Designing a nanobody against barrier-to-autointegration factor-like protein

The target, barrier-to-autointegration factor-like protein from Heterocephalus glaber: MVTLGGPGGTKDMEPMSPGLRAFLSEPMGEKDVCWVDGVSRELAVNLVAKGFSKAYILLGQFLLMHKDEDEFQKWLIDCCGATECEARRSTTCLKEWCTCFL

The starting binder, a 124-residue nanobody: QVKLEESGGGSVQTGGSLRLTCAASGRTSSIFFVGWFRQAPGKEREFVSGILLENGNTGYADSVKGRFTISRDNAKNTVDLQMNSLKPEDTAIYYCAAYGFSYDDGRYSIKIYWGQGTQVTVSS

A model of the two together, with the target as the first chain:
Amino acid sequence: MVTLGGPGGTKDMEPMSPGLRAFLSEPMGEKDVCWVDGVSRELAVNLVAKGFSKAYILLGQFLLMHKDEDEFQKWLIDCCGATECEARRSTTCLKEWCTCFL
Amino acid sequence: QVKLEESGGGSVQTGGSLRLTCAASGRTSSIFFVGWFRQAPGKEREFVSGILLENGNTGYADSVKGRFTISRDNAKNTVDLQMNSLKPEDTAIYYCAAYGFSYDDGRYSIKIYWGQGTQVTVSS
């Protein structure tokens, strides 16, 4: 019995981080940007300084980039000071949220 | 709720210009993002342009960058898409989409409201 599909199916079996699970378990609402999984306290300070104080505002930026993961990660690193890990995690968080709720 | 109406579509020659307008009515204060999408015959709907209302940031698909400009008029509750240097490849039904908060059963959610679409045809 084959329980795994193509390449995407195998990767979809990775354990969901507690932060990602928490973010997906509630409506986004007006949660502060630090609720986005992968957004550290330090990254959150930078984001707030740039006008991205709420999770939905950061989601809006992701939407402006037509949900292009690579472009969004690069923007987080280059313009917002994210580490590579923070950029990857926060992009995944927003992507999964869009998949679940949009 | 929110209702969207697109206008400004039509037929033009290659190199021509059109201006699309997305007019929003209803509970428009909950809208935080407006995007334009398009669907050509036999293709999937694709992103064209968007504006994040919180800060005015805009975004464009690579295929339209430099030719299209999105803007908003807060007094009229409209978002416009100025389309210049049109090509036959721009032929599609153009849809306005608004992302807004909806408060249902004590819960906030984000909903996407779509307009009916407006045809844009660019001939050789």
């Amino acid at each position: 019995m084959v329980t795994l599909g193509g390449p995407g199916g195998t990767k979809d079996m990775e354990p969901m981080s507690p932060g990602l699970r928490a973010f997906l378990s509630e409506p986004m609402g007006e949660k502060d940007v630090c609720w986005v999984d992968g957004v550290s306290r330090e990254l959150a300070v930078n984001l707030v300084a740039k006008g991205f104080s709420k999770a939905y505002i950061l989601l809006g930026q992701f939407l402006l980039m037509h949900k292009d993961e690579d472009e969004f990660q690069k923007w987080l690193i280059d313009c917002c000071g994210a580490t590579e890990c923070e950029a990857r995690r926060s992009t995944t968080c927003l992507k999964e949220w869009c998949t679940c709720f949009l | 709720q929110v209702k969207l109406e697109e206008s400004g579509g039509g037929s033009v020659q290659t190199g021509g210009s059109l201006r699309l307008t997305c007019a929003a009515s209803g509970r428009t204060s909950s809208i935080f993002f407006v995007g334009w999408f398009r669907q050509a015959p036999g293709k999937e709907r694709e992103f064209v342009s968007g504006i994040l209302l919180e800060n005015g940031n805009t975004g464009y698909a690579d295929s339209v960058k430099g030719r299209f400009t999105i803007s908003r008029d807060n007094a009229k509750n409209t978002v416009d898409l100025q389309m210049n240097s049109l090509k036959p490849e721009d032929t599609a039904i153009y849809y306005c989409a608004a992302y807004g908060f909806s408060y249902d059963d004590g819960r906030y959610s984000i909903k996407i409201y779509w307009g009916q679409g407006t045809q844009v045809t660019v001939s050789s």

The site is a largely nonpolar surface, with target Y56, I57, G60, Q61, L63, L64 and W97 in helices and M28, G29, H66 and L102 in loops. The nanobody meets it with three loops, CDR1, CDR2 and CDR3, and with framework residue F47. Numbering is sequential along each chain, and every mutation is in the binder. All structures and binding effects here are computed, not measured in a laboratory. Each variant is made from and compared with the reference, the best design up to that point.

1. Problem: Binder I51 in CDR2 grazes target L64, and R107 in CDR3 grazes target P27. Does I51Y+R107H reduce the binder's affinity for the target? Solution: No, predicted affinity increases, and this variant becomes the reference. Y51 and H107 touch the same residues just as lightly, so the contacts do not explain the gain, and neither mutation can take sole credit.

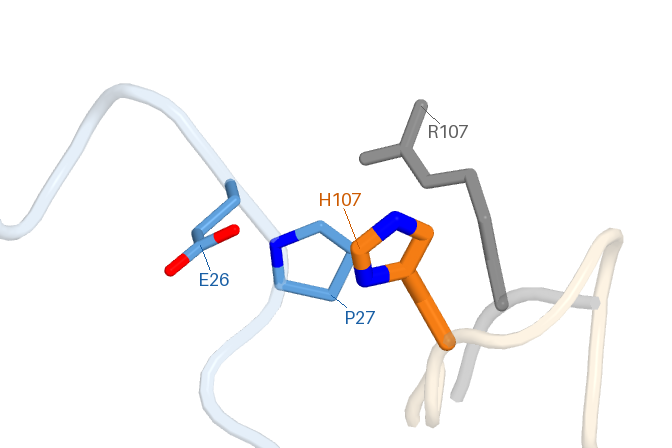
R107H beside target E26 and P27, with the old side chain gray, the new one orange and target residues blue. In every panel, a dashed line is a polar contact in that particular model; the text follows the consensus of the predictions, so the two can differ.

2. Problem: Binder N57 in CDR2 hydrogen-bonds to target Q61. Does N57W favour binding or disfavour it? Solution: It strongly disfavours predicted binding. W57 rests against target F52 and Q61, but the hydrogen bond is gone. A small amide probably suits the polar glutamine better than a bulky ring does.

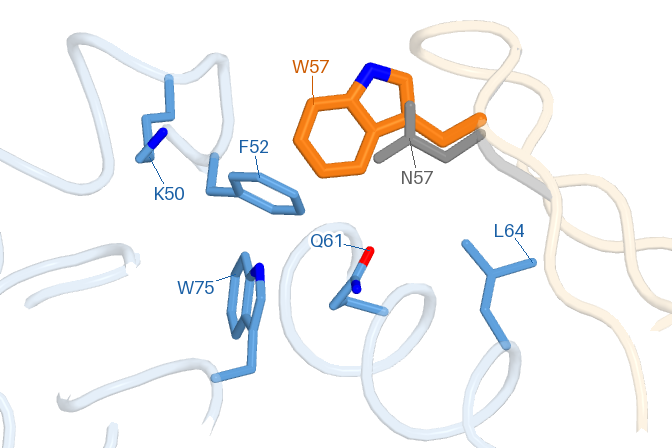
N57W among target K50, F52, Q61, L64 and W75.

3. Problem: Binder L52 in CDR2 lies against target G60 and L64, and Y99 in CDR3 against target L63 and L102. Following L52N+Y99I, how does binding compare with the reference? Solution: It is predicted to be far worse. The variant cannot be placed reliably, so its contacts are unknown. Putting an amide on a nonpolar patch or removing an aromatic ring could each be costly.

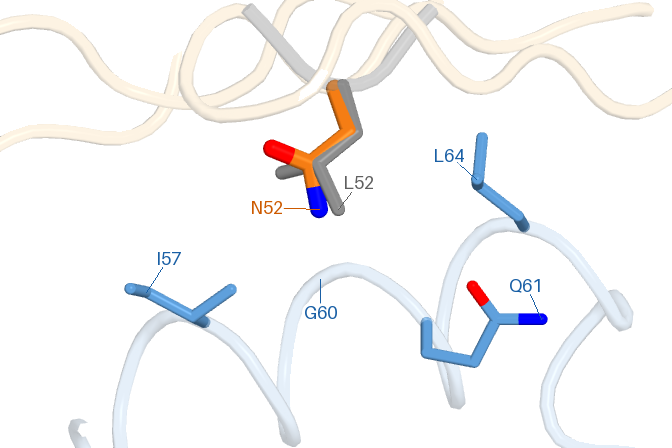
L52N with target I57, G60, Q61 and L64.

4. Problem: Binder F32 in CDR1 leans on target Y56, while binder Y99 meets target L63 and L102. Is the interaction likely to be reinforced by F32Q+Y99V? Solution: No, it is predicted to be severely undermined. No dependable binding arrangement emerges. Both mutations remove aromatic rings, which may supply needed packing surface.

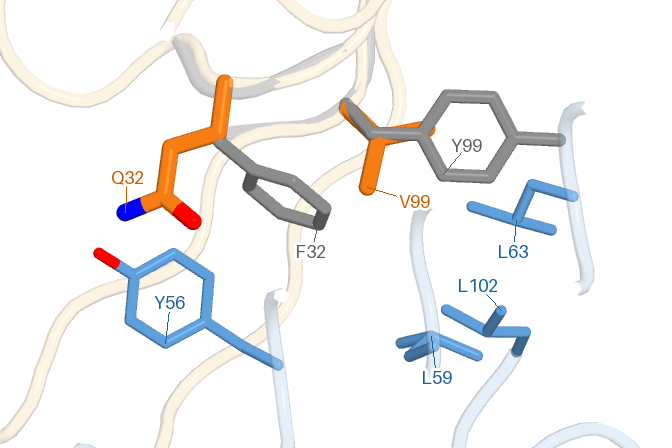
F32Q+Y99V laid onto the reference pose, with target Y56, L59, L63 and L102.

5. Problem: In the reference's CDR2, Y51 brushes target L64 and E54 rests on target I57. Does Y51W+E54F reduce affinity? Solution: Yes, computed affinity falls sharply. W51 still brushes L64 and F54 still meets I57, so the contacts leave the loss unexplained.

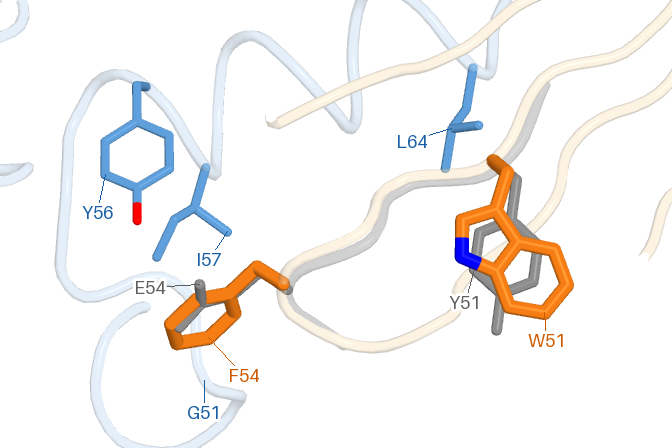
Y51W+E54F with target G51, Y56, I57 and L64.

6. Problem: Binder E54 contacts target I57, and binder Y99 spans target L63 and L102. Does E54A+Y99R favour binding or disfavour it? Solution: It heavily disfavours modelled binding. A54 keeps the I57 contact, but R99 scarcely touches the two leucines. A charged arginine is plausibly a poor partner for them, though shortening residue 54 may also matter.

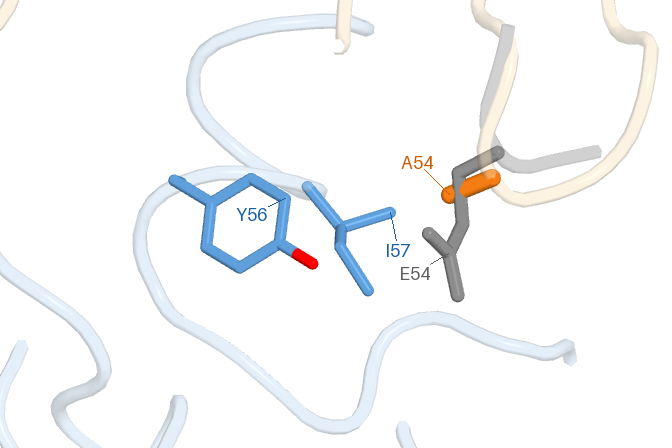
E54A beside target Y56 and I57.

7. Problem: Binder T58 in CDR2 has only marginal contact with target L64, as does S109 in CDR3 with target P27. Following T58I+S109Y, how does the binder compare with the reference? Solution: It is predicted to bind better and becomes the new reference. I58 remains marginal, while Y109 settles against P27. Aromatic rings pack well on proline, which may explain the gain, although the two mutations are not tested separately.

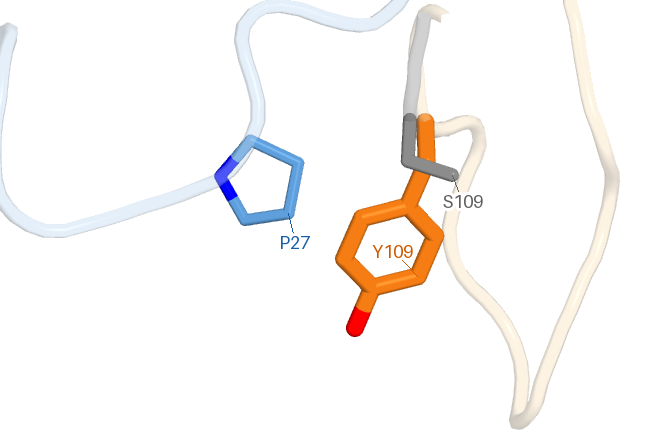
S109Y beside target P27.

8. Problem: Binder N55 in CDR2 skims target F52 and I57, and I110 in CDR3 nestles against target M28 and W97. Is the interaction likely to be reinforced by N55D+I110M? Solution: No, it is expected to be greatly undermined. The modelled complex is too uncertain to assign contacts. A new charge near nonpolar residues, or a flexible chain replacing branched isoleucine, might be responsible.

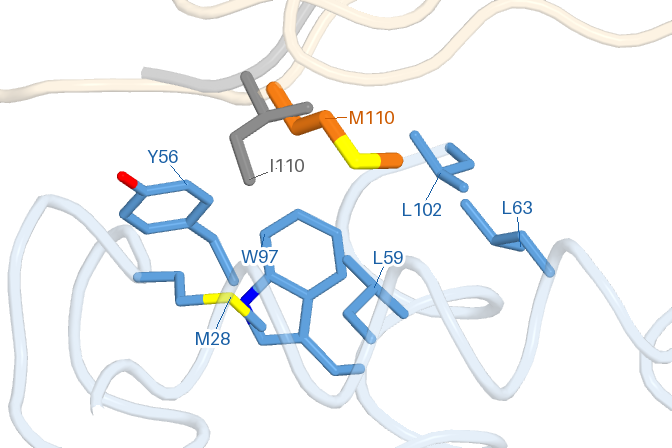
I110M among target M28, Y56, L59, L63, W97 and L102.

9. Problem: Binder I58 grazes target L64, and F101 in CDR3 sits against target G29 and Y56. Does I58V+F101W reduce affinity? Solution: Yes, predicted affinity drops steeply. V58 still grazes L64, and W101 adds target M28 to the earlier contacts. However, binder E54 loses the hydrogen bond it makes to target Y56 in this reference, so the larger ring may disturb the fit around that tyrosine.

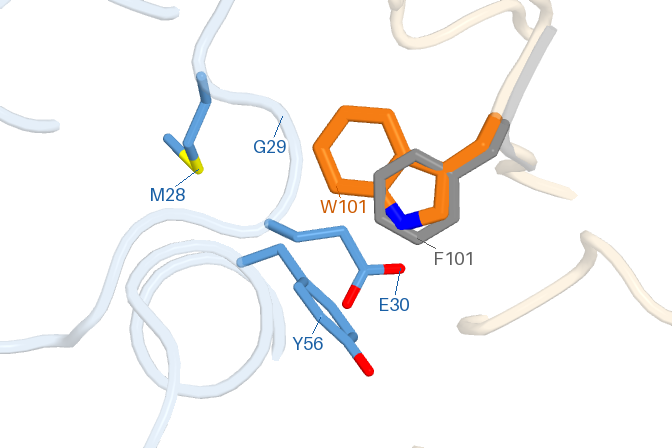
F101W with target M28, G29, E30 and Y56.

10. Problem: Binder F33 in CDR1 covers target L63 and L64, and binder Y99 meets target L63 and L102. Does F33W+Y99G favour binding or disfavour it? Solution: It strongly disfavours predicted binding. W33 keeps both leucine contacts, presses on target G60 and hydrogen-bonds to its backbone, while binder I110 gains target L59. G99, however, makes no consistent contact. Losing the tyrosine may outweigh these additions, or the tryptophan may carry its own cost.

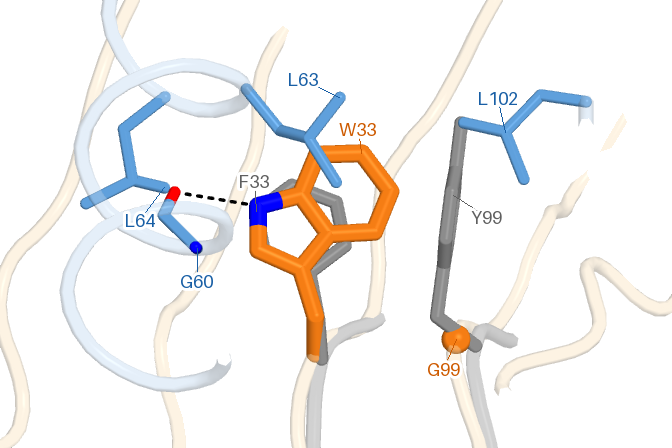
F33W+Y99G with target G60, L63, L64 and L102.

11. Problem: Binder F33 lies on target L63 and L64, and G50 in CDR2 just reaches that same L64. Following F33M+G50A, how does binding compare with the reference? Solution: It is computed to be far worse. M33 contacts target G60, L63 and L64, and A50 stays peripheral, but binder Y99 loses its packing against target L102. Either mutation may shift how the neighbouring side chains sit.

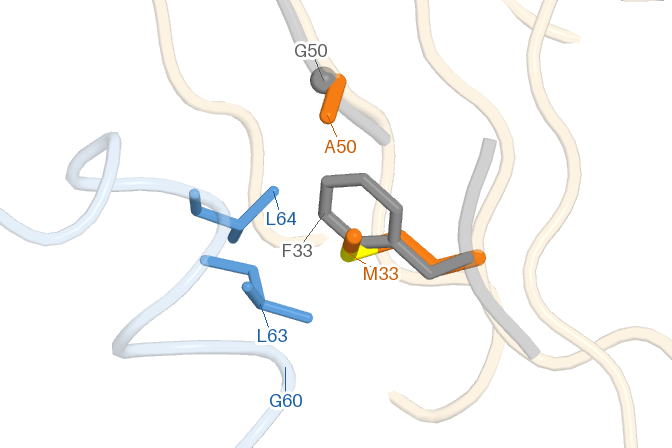
F33M+G50A with target G60, L63 and L64.

12. Problem: Binder L52 contacts target G60 and L64, and binder Y99 contacts target L63 and L102. Is the interaction likely to be reinforced by L52M+Y99F? Solution: No, the predicted interaction is much weaker. F99 keeps both leucines and binder F101 gains target E30, but M52 moves over to target Y56 and I57. Leaving G60 and L64 is a plausible cost, though the missing tyrosine hydroxyl could also contribute.

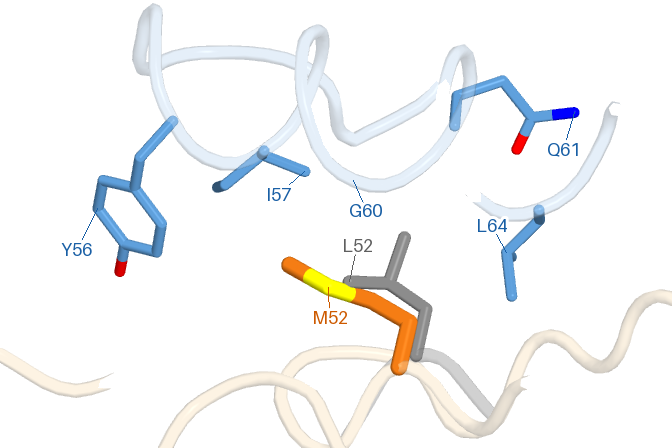
L52M among target Y56, I57, G60, Q61 and L64.

13. Problem: Binder G59 in CDR2 lightly touches target L64, and binder I110 fits against target M28 and W97. Does G59L+I110F reduce affinity? Solution: Yes, expected affinity decreases greatly. There is no trustworthy placement from which to read contacts. Both mutations add bulk, and one or both positions may lack room for it.

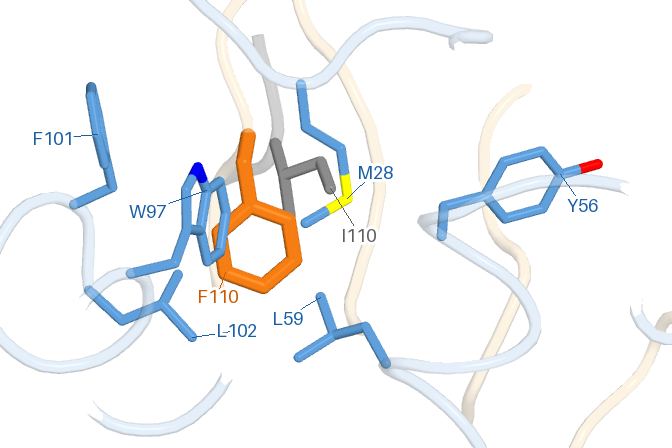
I110F laid onto the reference pose, with target M28, Y56, L59, W97, F101 and L102.

14. Problem: Binder F33 rests on target L63 and L64, and binder F101 on target G29 and Y56. Does F33W+F101D favour binding or disfavour it? Solution: It disfavours computed binding by a wide margin. W33 again meets target G60, L63 and L64 and bonds to the G60 backbone, but D101 finds no stable partner. Binder Y108 gains packing on target G29, while binder H107 and I112 lose theirs on target P27 and L102, respectively. Replacing a ring with a short acid may unsettle CDR3, although W33 could share the blame.

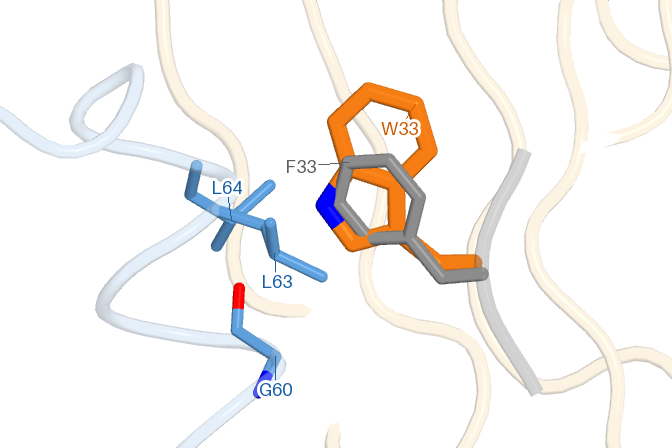
F33W beside target G60, L63 and L64.

15. Problem: Binder F33 covers target L63 and L64, while binder E54 hydrogen-bonds to target Y56 and leans on I57. Following F33K+E54I, how does the binder compare with the reference? Solution: It is predicted to bind far worse, and its position on the target is uncertain. Lysine would bring charge to the leucines, and an isoleucine side chain cannot form the hydrogen bond, so either could hurt.

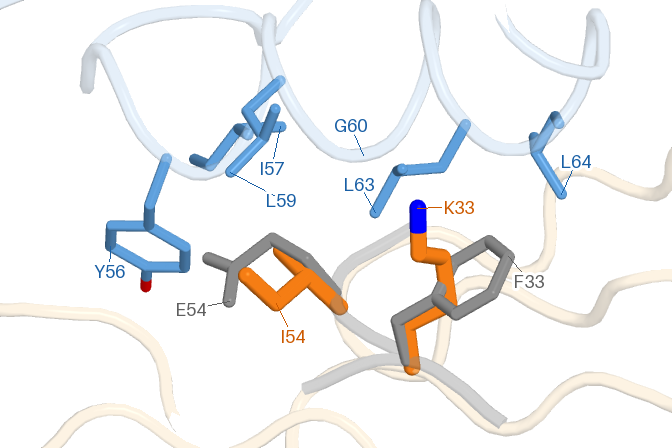
F33K+E54I laid onto the reference pose, with target Y56, I57, L59, G60, L63 and L64.

16. Problem: Binder N55 skims target F52 and I57, and binder G59 skims target L64. Is the interaction likely to be reinforced by N55S+G59A? Solution: No, it is predicted to be badly undermined, with no reliable complex to inspect. Such faint original contacts hardly explain the loss. Asparagine and glycine tolerate unusual backbone angles, so one or both may support the shape of CDR2.

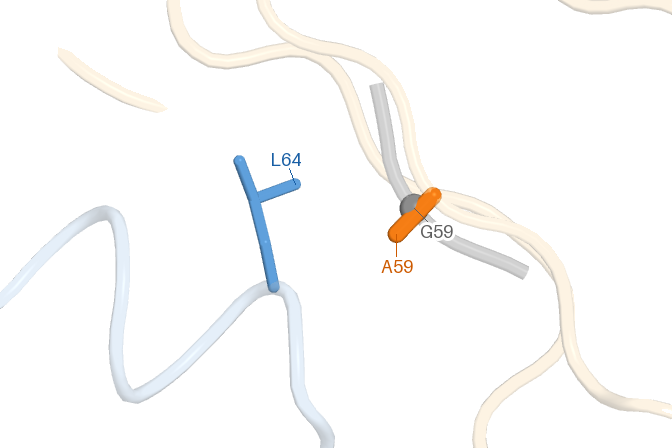
G59A beside target L64.

17. Problem: Binder N55 and G59 remain at the fringe, the first by target F52 and I57, the second by target L64. Does N55H+G59N reduce affinity? Solution: Yes, modelled affinity falls a long way. Yet H55 lies against target G51, F52 and I57 and hydrogen-bonds to the target's K50 backbone, while N59 meets target L64 and bonds to its backbone. These added contacts do not explain the result, and strain in CDR2 is one possible cause.

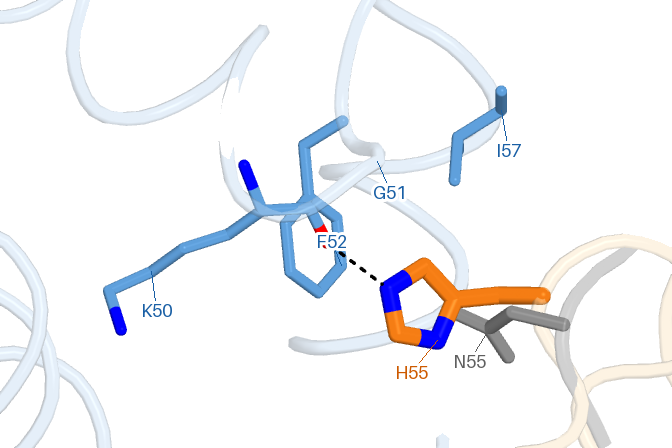
N55H with target K50, G51, F52 and I57.

18. Problem: Binder Y108 in CDR3 makes glancing contact with target P27 and G29. Does Y108K favour binding or disfavour it? Solution: It favours predicted binding, and this variant becomes the reference. K108 lies along target G29 and E30 and forms a salt bridge with E30, while binder F33 gains contact with target G60. The benefit probably comes from exchanging a loosely engaged ring for a positive charge that reaches the glutamate.

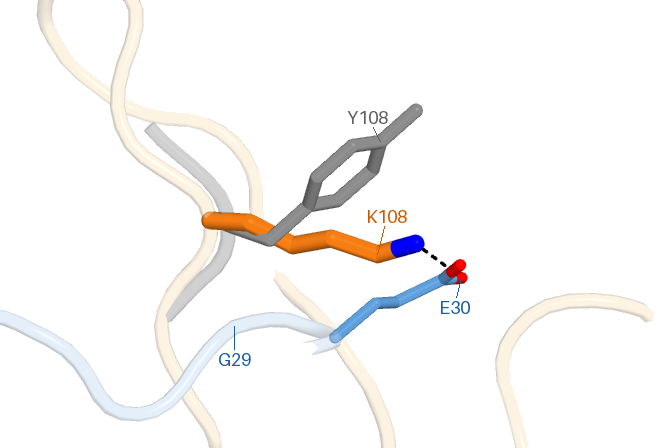
Y108K beside target G29 and E30.

19. Problem: Binder H107 grazes target P27, and binder Y109 rests against it. Following H107E+Y109F, how does the binder compare with the reference? Solution: It is predicted to bind comparably, so the reference stays. E107 and F109 both pack against P27, while binder F33 loses its contact with target G60. The hydroxyl at 109 may be dispensable, unless opposing effects cancel.

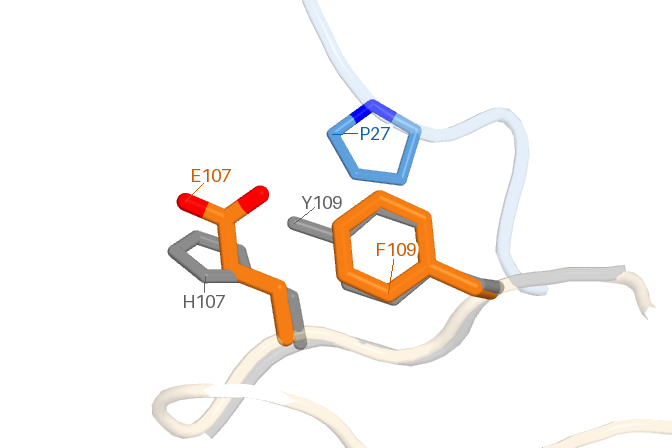
H107E+Y109F beside target P27.

The best design overall is variant 18, which carries I51Y+T58I+R107H+Y108K+S109Y and is predicted to bind far better than the start, with a confidently modelled interface.

Its sequence: QVKLEESGGGSVQTGGSLRLTCAASGRTSSIFFVGWFRQAPGKEREFVSGYLLENGNIGYADSVKGRFTISRDNAKNTVDLQMNSLKPEDTAIYYCAAYGFSYDDGHKYIKIYWGQGTQVTVSS

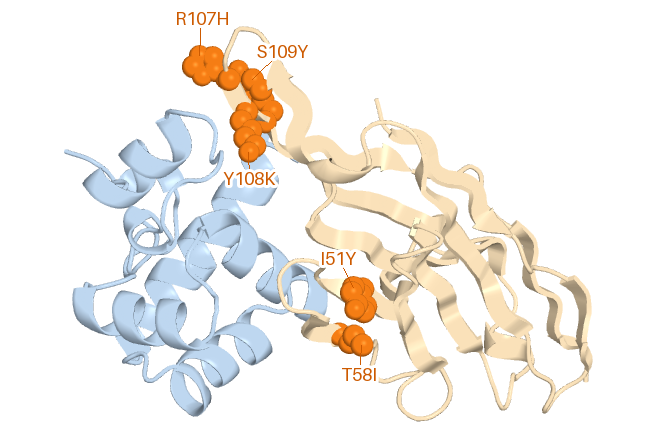
The final complex, with the target pale blue, the binder pale orange and side chains that differ from the start as orange spheres.

The predictions favour a binder that keeps its nonpolar centre. Aromatic F33, F47 and Y99, with aliphatic L52 and I112, cover the target patch formed by G60, L63, L64 and L102. Binder F32 and F101 set rings against target Y56, and branched I110 fits target M28 and W97. Most changes to this centre come in pairs, and F47 and I112 are never varied, so individual contributions remain uncertain.

Around the centre, the predictions favour matched partners: a small amide at binder position 57 for target Q61, a positive charge at 108 for target E30, a hydrogen-bond acceptor at 54 for target Y56, and probably an aromatic ring at 109 for target P27. The first two have the clearest support, since single mutations test them.

The changes to avoid, on these predictions, are adding charge or bulk to the centre, removing its rings, and replacing binder N55 and G59 together. Even conservative mutations appear in variants with large predicted losses, and extra contacts alone are no assurance of a better design.